Designing a minibinder against a Bowmanella TonB domain

A loop tyrosine stood out at this site on the TonB C-terminal domain-containing protein from Bowmanella, touched by both a strand and a helix of the 74-residue starting minibinder. All structures and outcomes here were computed, and no affinity was measured.

Target sequence: MRAVLLCALMGLSACQSTTELAPEQDNGLPYLDLTAEQSLKPESPYWQISKHTYPSYPVSAAKDGLSGCVKLAFGINTQGQPEGYKVVASYPPGVFDQKAAQALSQWRWGPGANNSQRQPVFTQTQLDFMVEGAKNLAEAEENCGYQHNRRF

Starting binder: QHLVYLSREMMELLKELSDYMVELYLNYMKFYRNHGGGRAERAMRRLMARMSPSFREDLERLMRLFEREFYRRR

Predicted complex (target, then binder):
Amino acid sequence: MRAVLLCALMGLSACQSTTELAPEQDNGLPYLDLTAEQSLKPESPYWQISKHTYPSYPVSAAKDGLSGCVKLAFGINTQGQPEGYKVVASYPPGVFDQKAAQALSQWRWGPGANNSQRQPVFTQTQLDFMVEGAKNLAEAEENCGYQHNRRF
Amino acid sequence: QHLVYLSREMMELLKELSDYMVELYLNYMKFYRNHGGGRAERAMRRLMARMSPSFREDLERLMRLFEREFYRRR
């Protein structure tokens, strides 16, 4: 794991290796890889969020008027806790990553309707960071695909 | 889905302030969202009681801006 991460830190776009995010098993159960799907829905049969925290905005990004996003892949272990993470994509590169990961570390899930055995999963989600009138607004919208049904 | 938002008016005011003030305000927003407005305001007012009048005035203005945008966008 750490040797692979060192290679990734040297500028590789090797975010496709999601099976190396966390241990292969938890409590004898192998992780089920759901990273090809969208984020878990609120009615997911596997895990439903029970504690959510918002990230803080990075100070320099707020003062510089930068919008962006981070897509994280991560595990949910048998205890409903986040296990590892990998930045699958971020815009601007590196700007919002740490704040997104800090928020993720505090999230908790309860088992979904058909998950009494607490099946651990790999999943992903996107965290968005928006300032109105951002100086990089066009690029941020293009890279992040912000939801259009919000009245900005 | 997980959005942290700053209005243009908030951003313009933040540009005039020190990084410490900005960080304090951004943490207030985070706390407000995560733990509720009553707890957030009480915690911030305790900190403000130990600050200079001008510093408190800037924070109060930022708190009012955040609350207006928070309820306008819900």
């Amino acid at each position: 794991m750490r040797a692979v991460l060192l290679c990734a830190l040297m500028g590789l776009s090797a975010c496709q290796s999601t099976t190396e995010l966390a241990p292969e098993q938890d409590n004898g159960l192998p992780y089920l890889d759901l990273t090809a799907e969208q984020s878990l829905k609120p009615e997911s049969p596997y895990w439903q969020i029970s504690k959510h925290t918002y990230p803080s905005y990075p100070v320099s990004a707020a003062k510089d008027g930068l919008s962006g996003c981070v897509k994280l892949a991560f595990g949910i272990n048998t205890q409903g806790q986040p296990e590892g993470y990998k930045v699958v994509a971020s815009y601007p590169p590196g700007v919002f990553d740490q704040k997104a990961a800090q928020a993720l570390s505090q999230w908790r899930w309860g088992p979904g309707a058909n998950n009494s055995q607490r099946q651990p999963v790999f999943t992903q989600t996107q965290l968005d960071f928006m300032v109105e009138g951002a100086k990089n607004l066009a690029e941020a919208e293009e890279n992040c695909g912000y939801q259009h049904n919000r009245r900005f | 889905q997980h959005l942290v938002y700053l209005s243009r008016e908030m951003m313009e005011l933040l540009k005039e302030l020190s990084d410490y003030m900005v960080e304090l305000y951004l943490n207030y927003m985070k706390f407000y969202r995560n733990h509720g407005g009553g707890r957030a305001e009480r915690a911030m007012r305790r900190l403000m009681a130990r600050m200079s009048p001008s510093f408190r005035e800037d924070l109060e203005r930022l708190m009012r801006l955040f609350e207006r945008e928070f309820y306008r966008r819900r």

That tyrosine was the target's Tyr57. The binder's N-terminal strand paired with the target's Asp128 to Glu132 through backbone hydrogen bonds, while its second helix lay along the target's stretch from Thr53 to Lys63. Mutations always refer to the binder, and each candidate was built from and compared with the current lead.

1. R33L made a better predicted binder. In the second helix, Arg33 had rested against the target's Tyr54, and leucine kept that contact while adding the target's Phe152. A nonpolar side chain plausibly suited these aromatic rings, even though binder Arg73 lost its hydrogen bonds to the target's C-terminal backbone. This became the current lead.

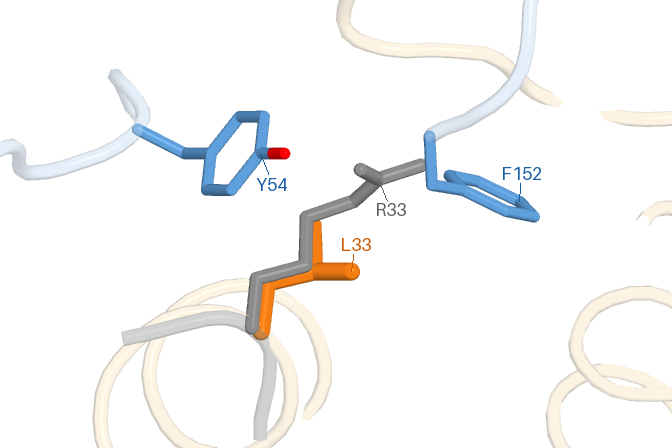
R33L beside target Tyr54 and Phe152, with the old side chain gray, the new one orange and target residues blue. Dashes in these pictures mark polar contacts in a single prediction; the text follows the consensus of the predictions, so the two can differ.

2. With L26V, computed binding went down. Leu26, also in the second helix, had nestled against the target's Tyr57 and Val59, and the variant could not be placed reliably. Valine may have been too short to fill that hydrophobic space, and it favors helices less. Leu26 stayed.

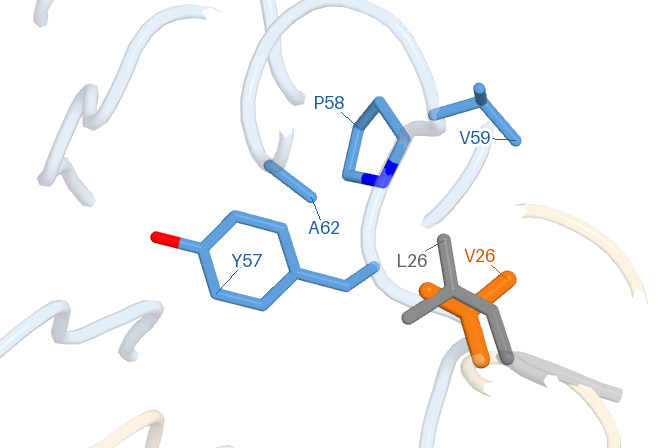
L26V near target Tyr57, Val59 and Ala62.

3. L3I with L33V was predicted to diminish binding. On the strand, position 3 traded the target's Asp128 for Met130, while Val33 still touched the target's Tyr54 but no longer Phe152. Either change could have been responsible, and neither was kept.

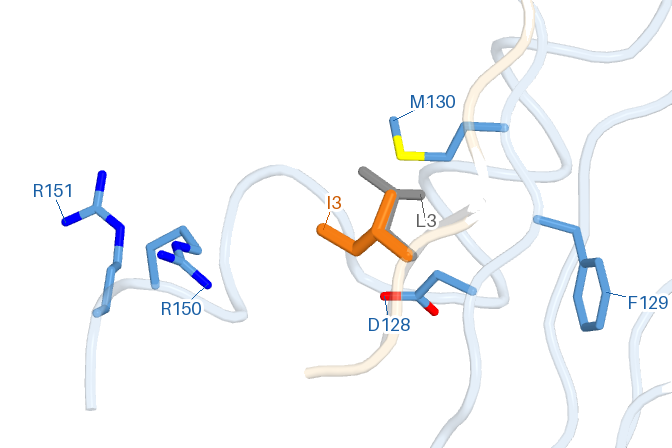
L3I near target Asp128 and Met130.

4. Q1S with R74Q, at the two ends of the binder, left predicted binding essentially unchanged. Gln1 had only grazed the target's Arg150, whereas Ser1 hydrogen-bonded to the backbone of its Arg151. Gln74 removed a positive charge near that same arginine. Such gains may count for little at mobile chain ends, and the current lead stood.

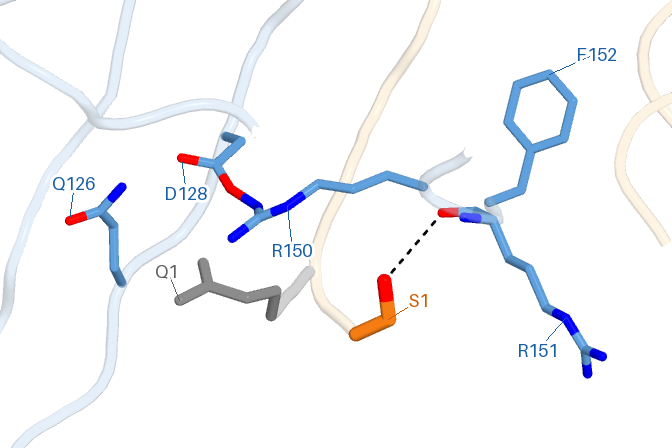
Q1S near target Arg150, Arg151 and Phe152.

5. Predicted affinity fell with L26M. Leucine's contacts with the target's Tyr57 and Val59 gave way to an uncertain binding arrangement. Methionine is hydrophobic too, but longer and more flexible, which suggested that shape mattered here as well as greasiness. The mutation was dropped.

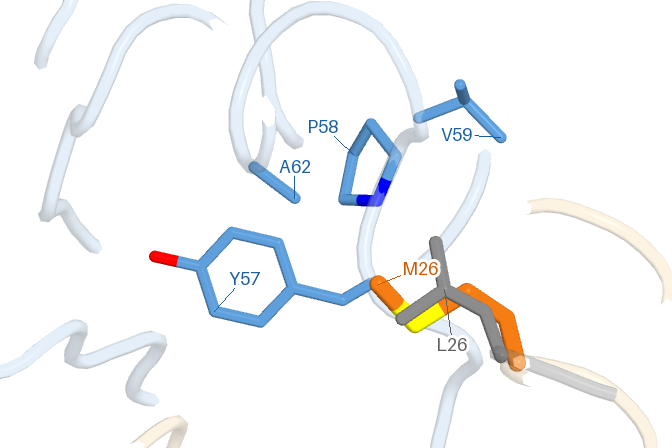
L26M near target Tyr57, Val59 and Ala62.

6. Y5H with L33A gave a poorer predicted binder. The strand's Tyr5 had lain against the target's Met130, Glu132 and Phe152 and hydrogen-bonded to Glu132, while Leu33 had touched its Tyr54 and Phe152. Both replacements offered less nonpolar surface, but no dependable complex emerged to separate their effects. Both were discarded.

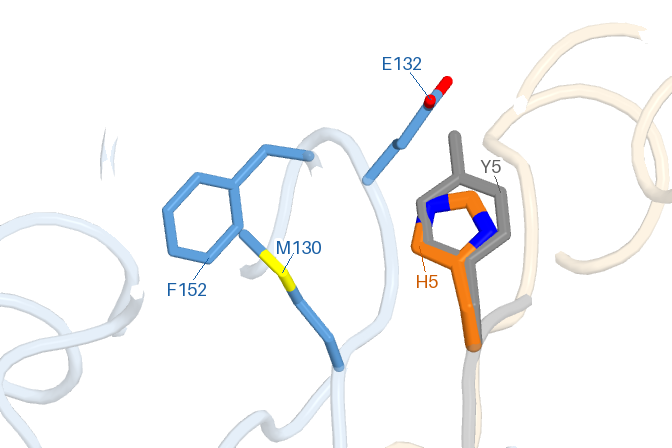
Y5H near target Met130, Glu132 and Phe152.

7. Computed binding went down sharply with L6W and L26Y. The binder's two leucines had converged on the target's Tyr57, with Leu6 also meeting its Ala62 and Val131, and Leu26 its Val59. Large rings may have overfilled this space, although the model was too uncertain to show it. Both leucines remained.

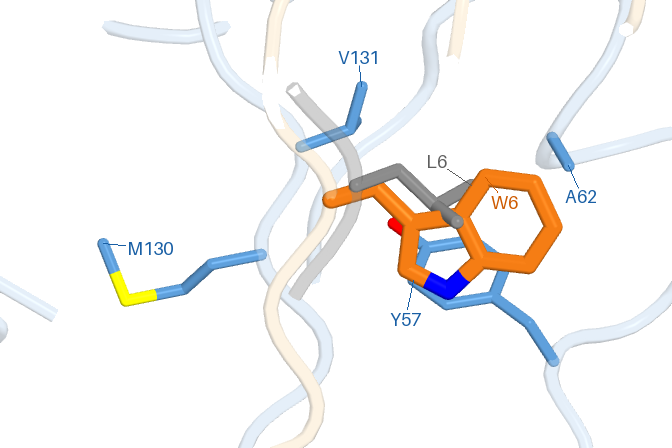
L6W near target Tyr57, Ala62 and Val131.

8. E23I with L26Y greatly reduced predicted binding. Glu23 and Leu26, about a helical turn apart, had both leaned on the target's Val59. Isoleucine might seem a natural partner for valine, but it arrived alongside the bulky tyrosine, and the variant had no reliable placement. Neither was adopted.

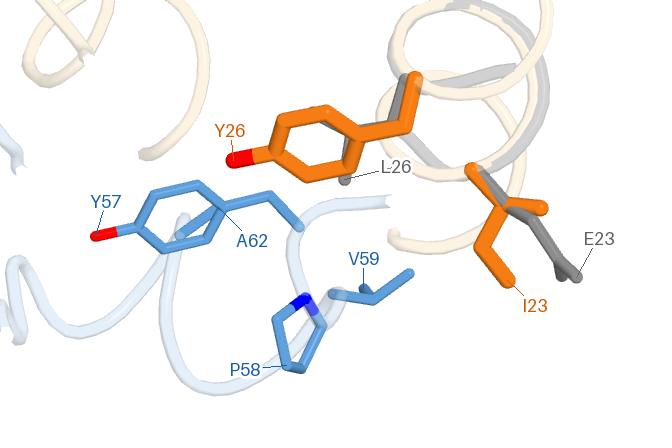
L26Y and E23I near target Tyr57 and Val59, with the variant laid onto the earlier design's pose.

9. L3H with L26Y made a much poorer predicted binder. Leu3 had contacted the target's Asp128, and Leu26 its Tyr57 and Val59, but the new complex was poorly defined. Tyr26 had now accompanied large losses with three different partners, making it the likely cause, though it was never tried alone. The current lead stayed.

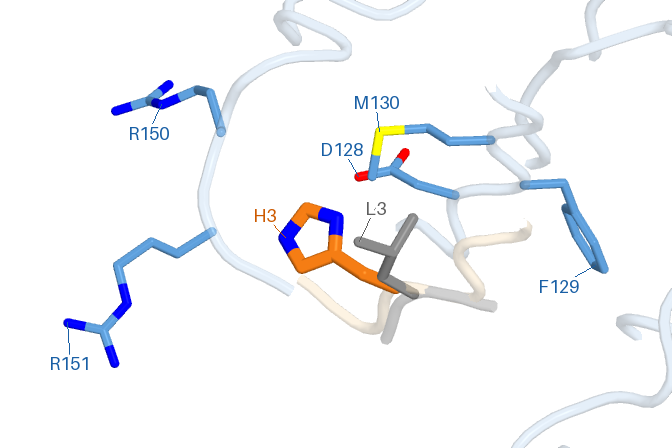
L3H near target Asp128 and Met130.

10. R8K made no real difference to predicted affinity. At the start of the first helix, lysine touched the target's Glu132 and hydrogen-bonded to it through the backbone, just as arginine had. Preserving both that bond and the charge probably made the swap neutral. Arg8 was retained.

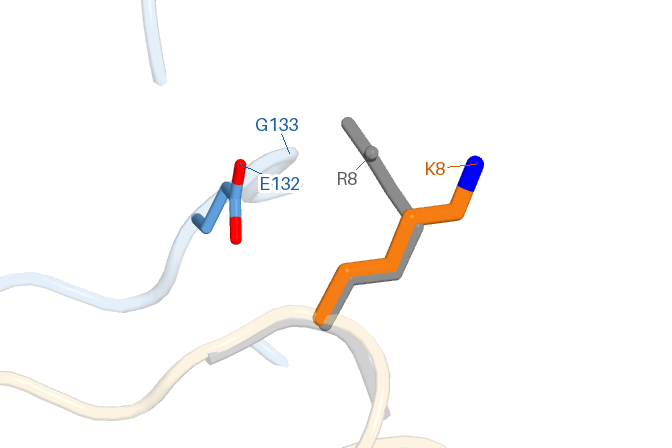
R8K beside target Glu132 and Gly133.

11. With Q1K, computed binding held about level. Gln1 had brushed the target's Arg150, and lysine made similarly faint contact with its Tyr54, Arg151 and Phe152. The first residue again seemed to contribute little, and the mutation was not kept.

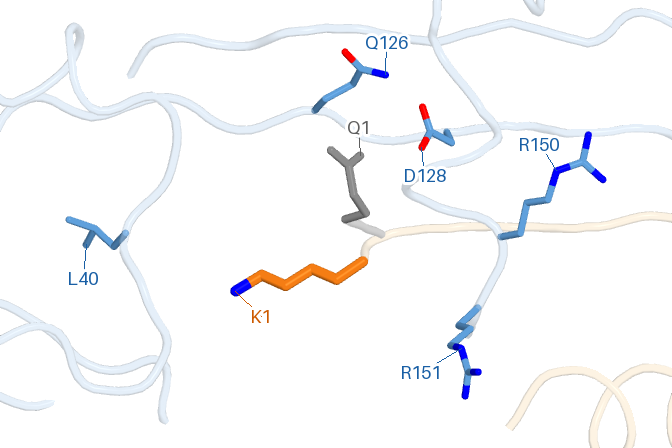
Q1K near target Asp128, Arg150 and Arg151.

12. Predicted affinity fell with L3Y. Tyrosine kept leucine's contact with the target's Asp128 and added its Met130, while binder Met11 slipped away from the target's Gly65. These changes did not clearly explain the decline, but they showed that an extra contact need not help. Leu3 stayed.

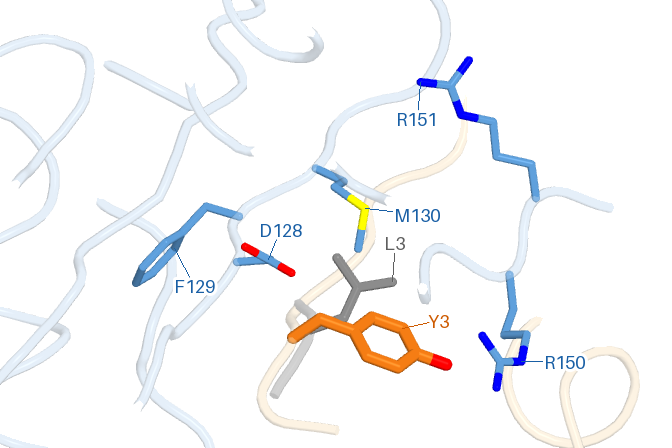
L3Y near target Asp128 and Met130.

13. N34R was predicted to diminish binding. Late in the second helix, Asn34 had touched the target's Thr53 and Tyr54 and hydrogen-bonded to the Tyr54 backbone. The arginine variant had no trustworthy placement, perhaps because so long a side chain could not fit this close approach. It was set aside.

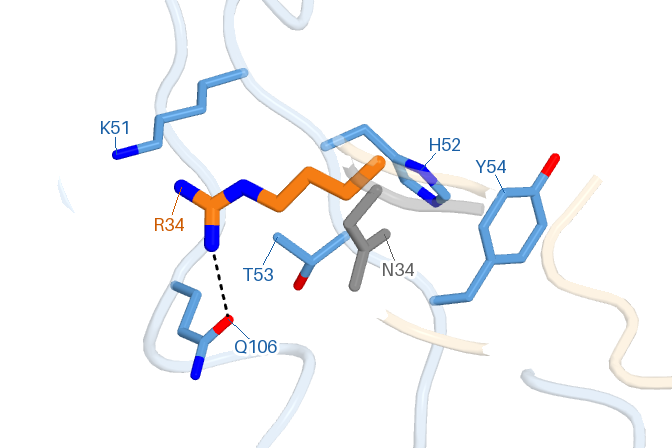
N34R near target His52, Thr53 and Tyr54.

14. L6I with N34S improved predicted binding greatly. Ile6 preserved leucine's contacts with the target's Tyr57, Ala62 and Val131, along with the strand pairing. Ser34 gave up packing against the target's Tyr54 but kept the bond to its backbone and the contact with Thr53. Elsewhere, binder Leu26 reached target Ala62, binder Asn27 hydrogen-bonded to target Ser56, and binder Lys30 met target Pro55. Isoleucine favors strands, and the smaller serine may have let the helix settle closer, but their contributions could not be separated. The pair became the current lead.

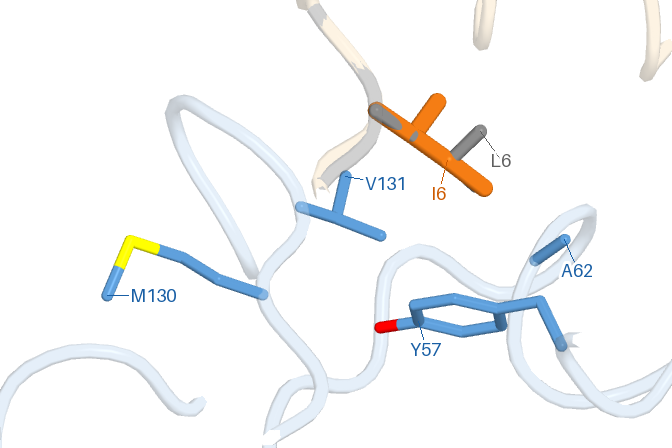
L6I near target Tyr57, Ala62 and Val131.

15. Computed binding dropped steeply with I6V and K15R. Val6 kept the strand pairing and the target's Tyr57 and Val131 but lost its Ala62, as did binder Leu26. In the first helix, Arg15 touched the target's Lys63 just as lysine had. An underfilled space at position 6 seemed the likelier cause, though neither mutation was isolated. Both were dropped.

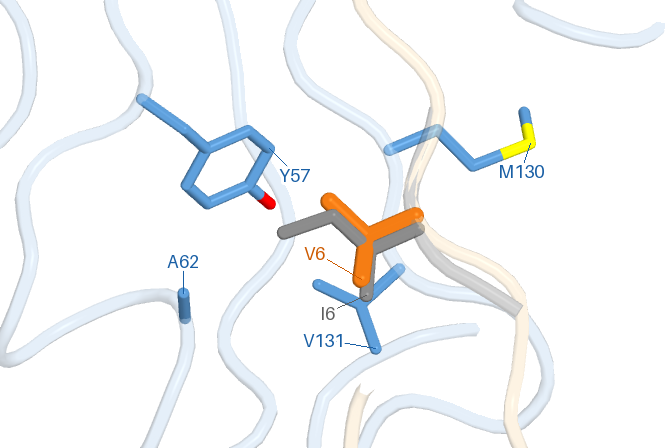
I6V near target Tyr57, Ala62 and Val131.

16. L33V, this time alone, gave a far poorer predicted binder. Valine retained the target's Tyr54 but lost its Phe152, and binder Leu26 lost the target's Ala62. Shorter reach and a weaker preference for helices could both have contributed, here and in candidate 3. Leu33 stayed.

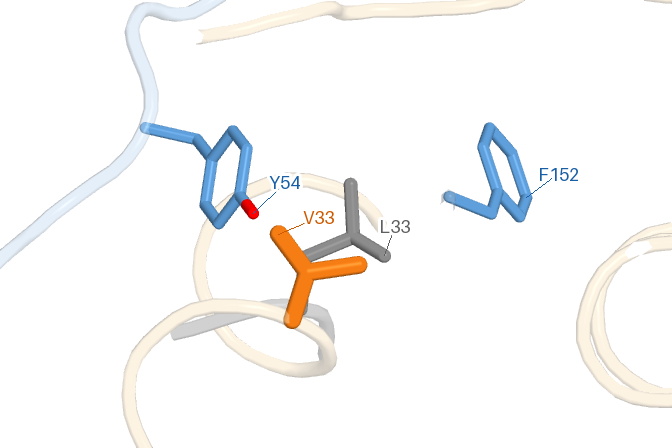
L33V beside target Tyr54 and Phe152.

17. K30A was predicted to boost binding substantially. In the second helix, Lys30 had lain against the target's Pro55 and Ser56, whereas alanine touched only Ser56. Binder Val4 gained the target's Tyr54, and binder Arg73 lost a bond to the target's Arg150 backbone. The contacts alone did not explain so large a gain, but helix-favoring alanine may have spared the interface a long, charged side chain. This became the current lead.

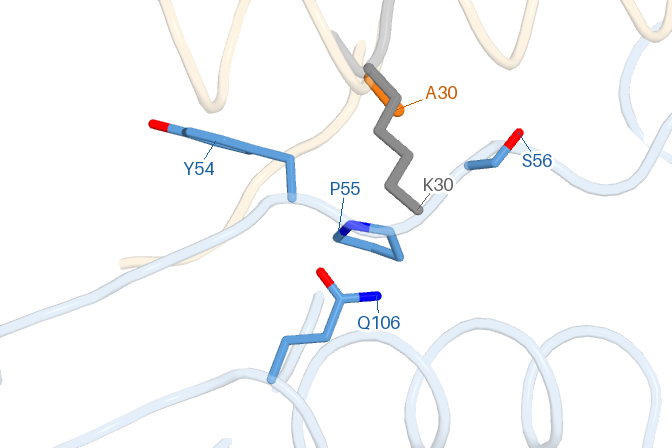
K30A near target Tyr54, Pro55 and Ser56.

Candidate 17 was the best overall. It carried L6I, K30A, R33L and N34S, and was a far better predicted binder than the starting design, with a confidently modelled interface.

Final binder: QHLVYISREMMELLKELSDYMVELYLNYMAFYLSHGGGRAERAMRRLMARMSPSFREDLERLMRLFEREFYRRR

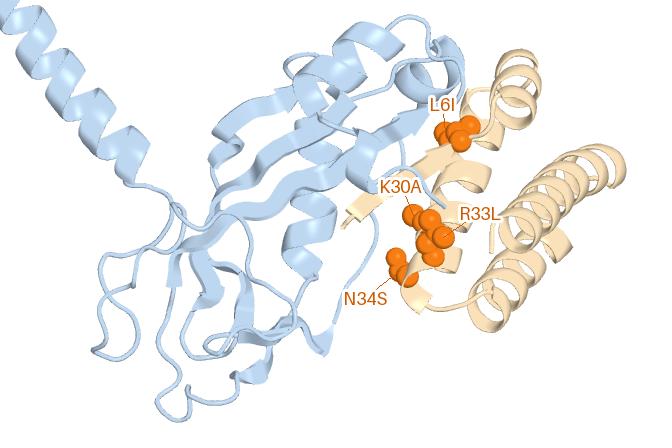
The final complex, with the target pale blue, the binder pale orange and side chains that differ from the start as orange spheres.

The predictions favored a binder strand paired with the target's Asp128, Met130 and Glu132. Along it, His2 met the target's His52 and Trp107, Val4 its Pro55 and Tyr57, and Tyr5 its Met130 and Glu132. Leucine remained the choice at position 3. Around the target's Tyr57, Val59, Ala62 and Val131, the models preferred medium-sized, branched hydrophobic side chains from the binder: isoleucine at 6 and leucine at 26.

Along the target's Thr53 to Ser56, they favored alanine at binder position 30, leucine at 33 and a small hydrogen-bonding residue at 34. Leu33 touched only the target's Tyr54 in the final model, so reaching Phe152 was probably not its whole value. Binder Asp19 kept its salt bridge with the target's Lys63, though that was never tested, and the swaps tried at binder positions 1, 8 and 74 mattered little.

The predictions argued against tyrosine at binder position 3, valine or methionine at 26, valine at 33 and arginine at 34. Less directly, from paired mutations, they also disfavored valine at 6 and large aromatic rings crowding the target's Tyr57.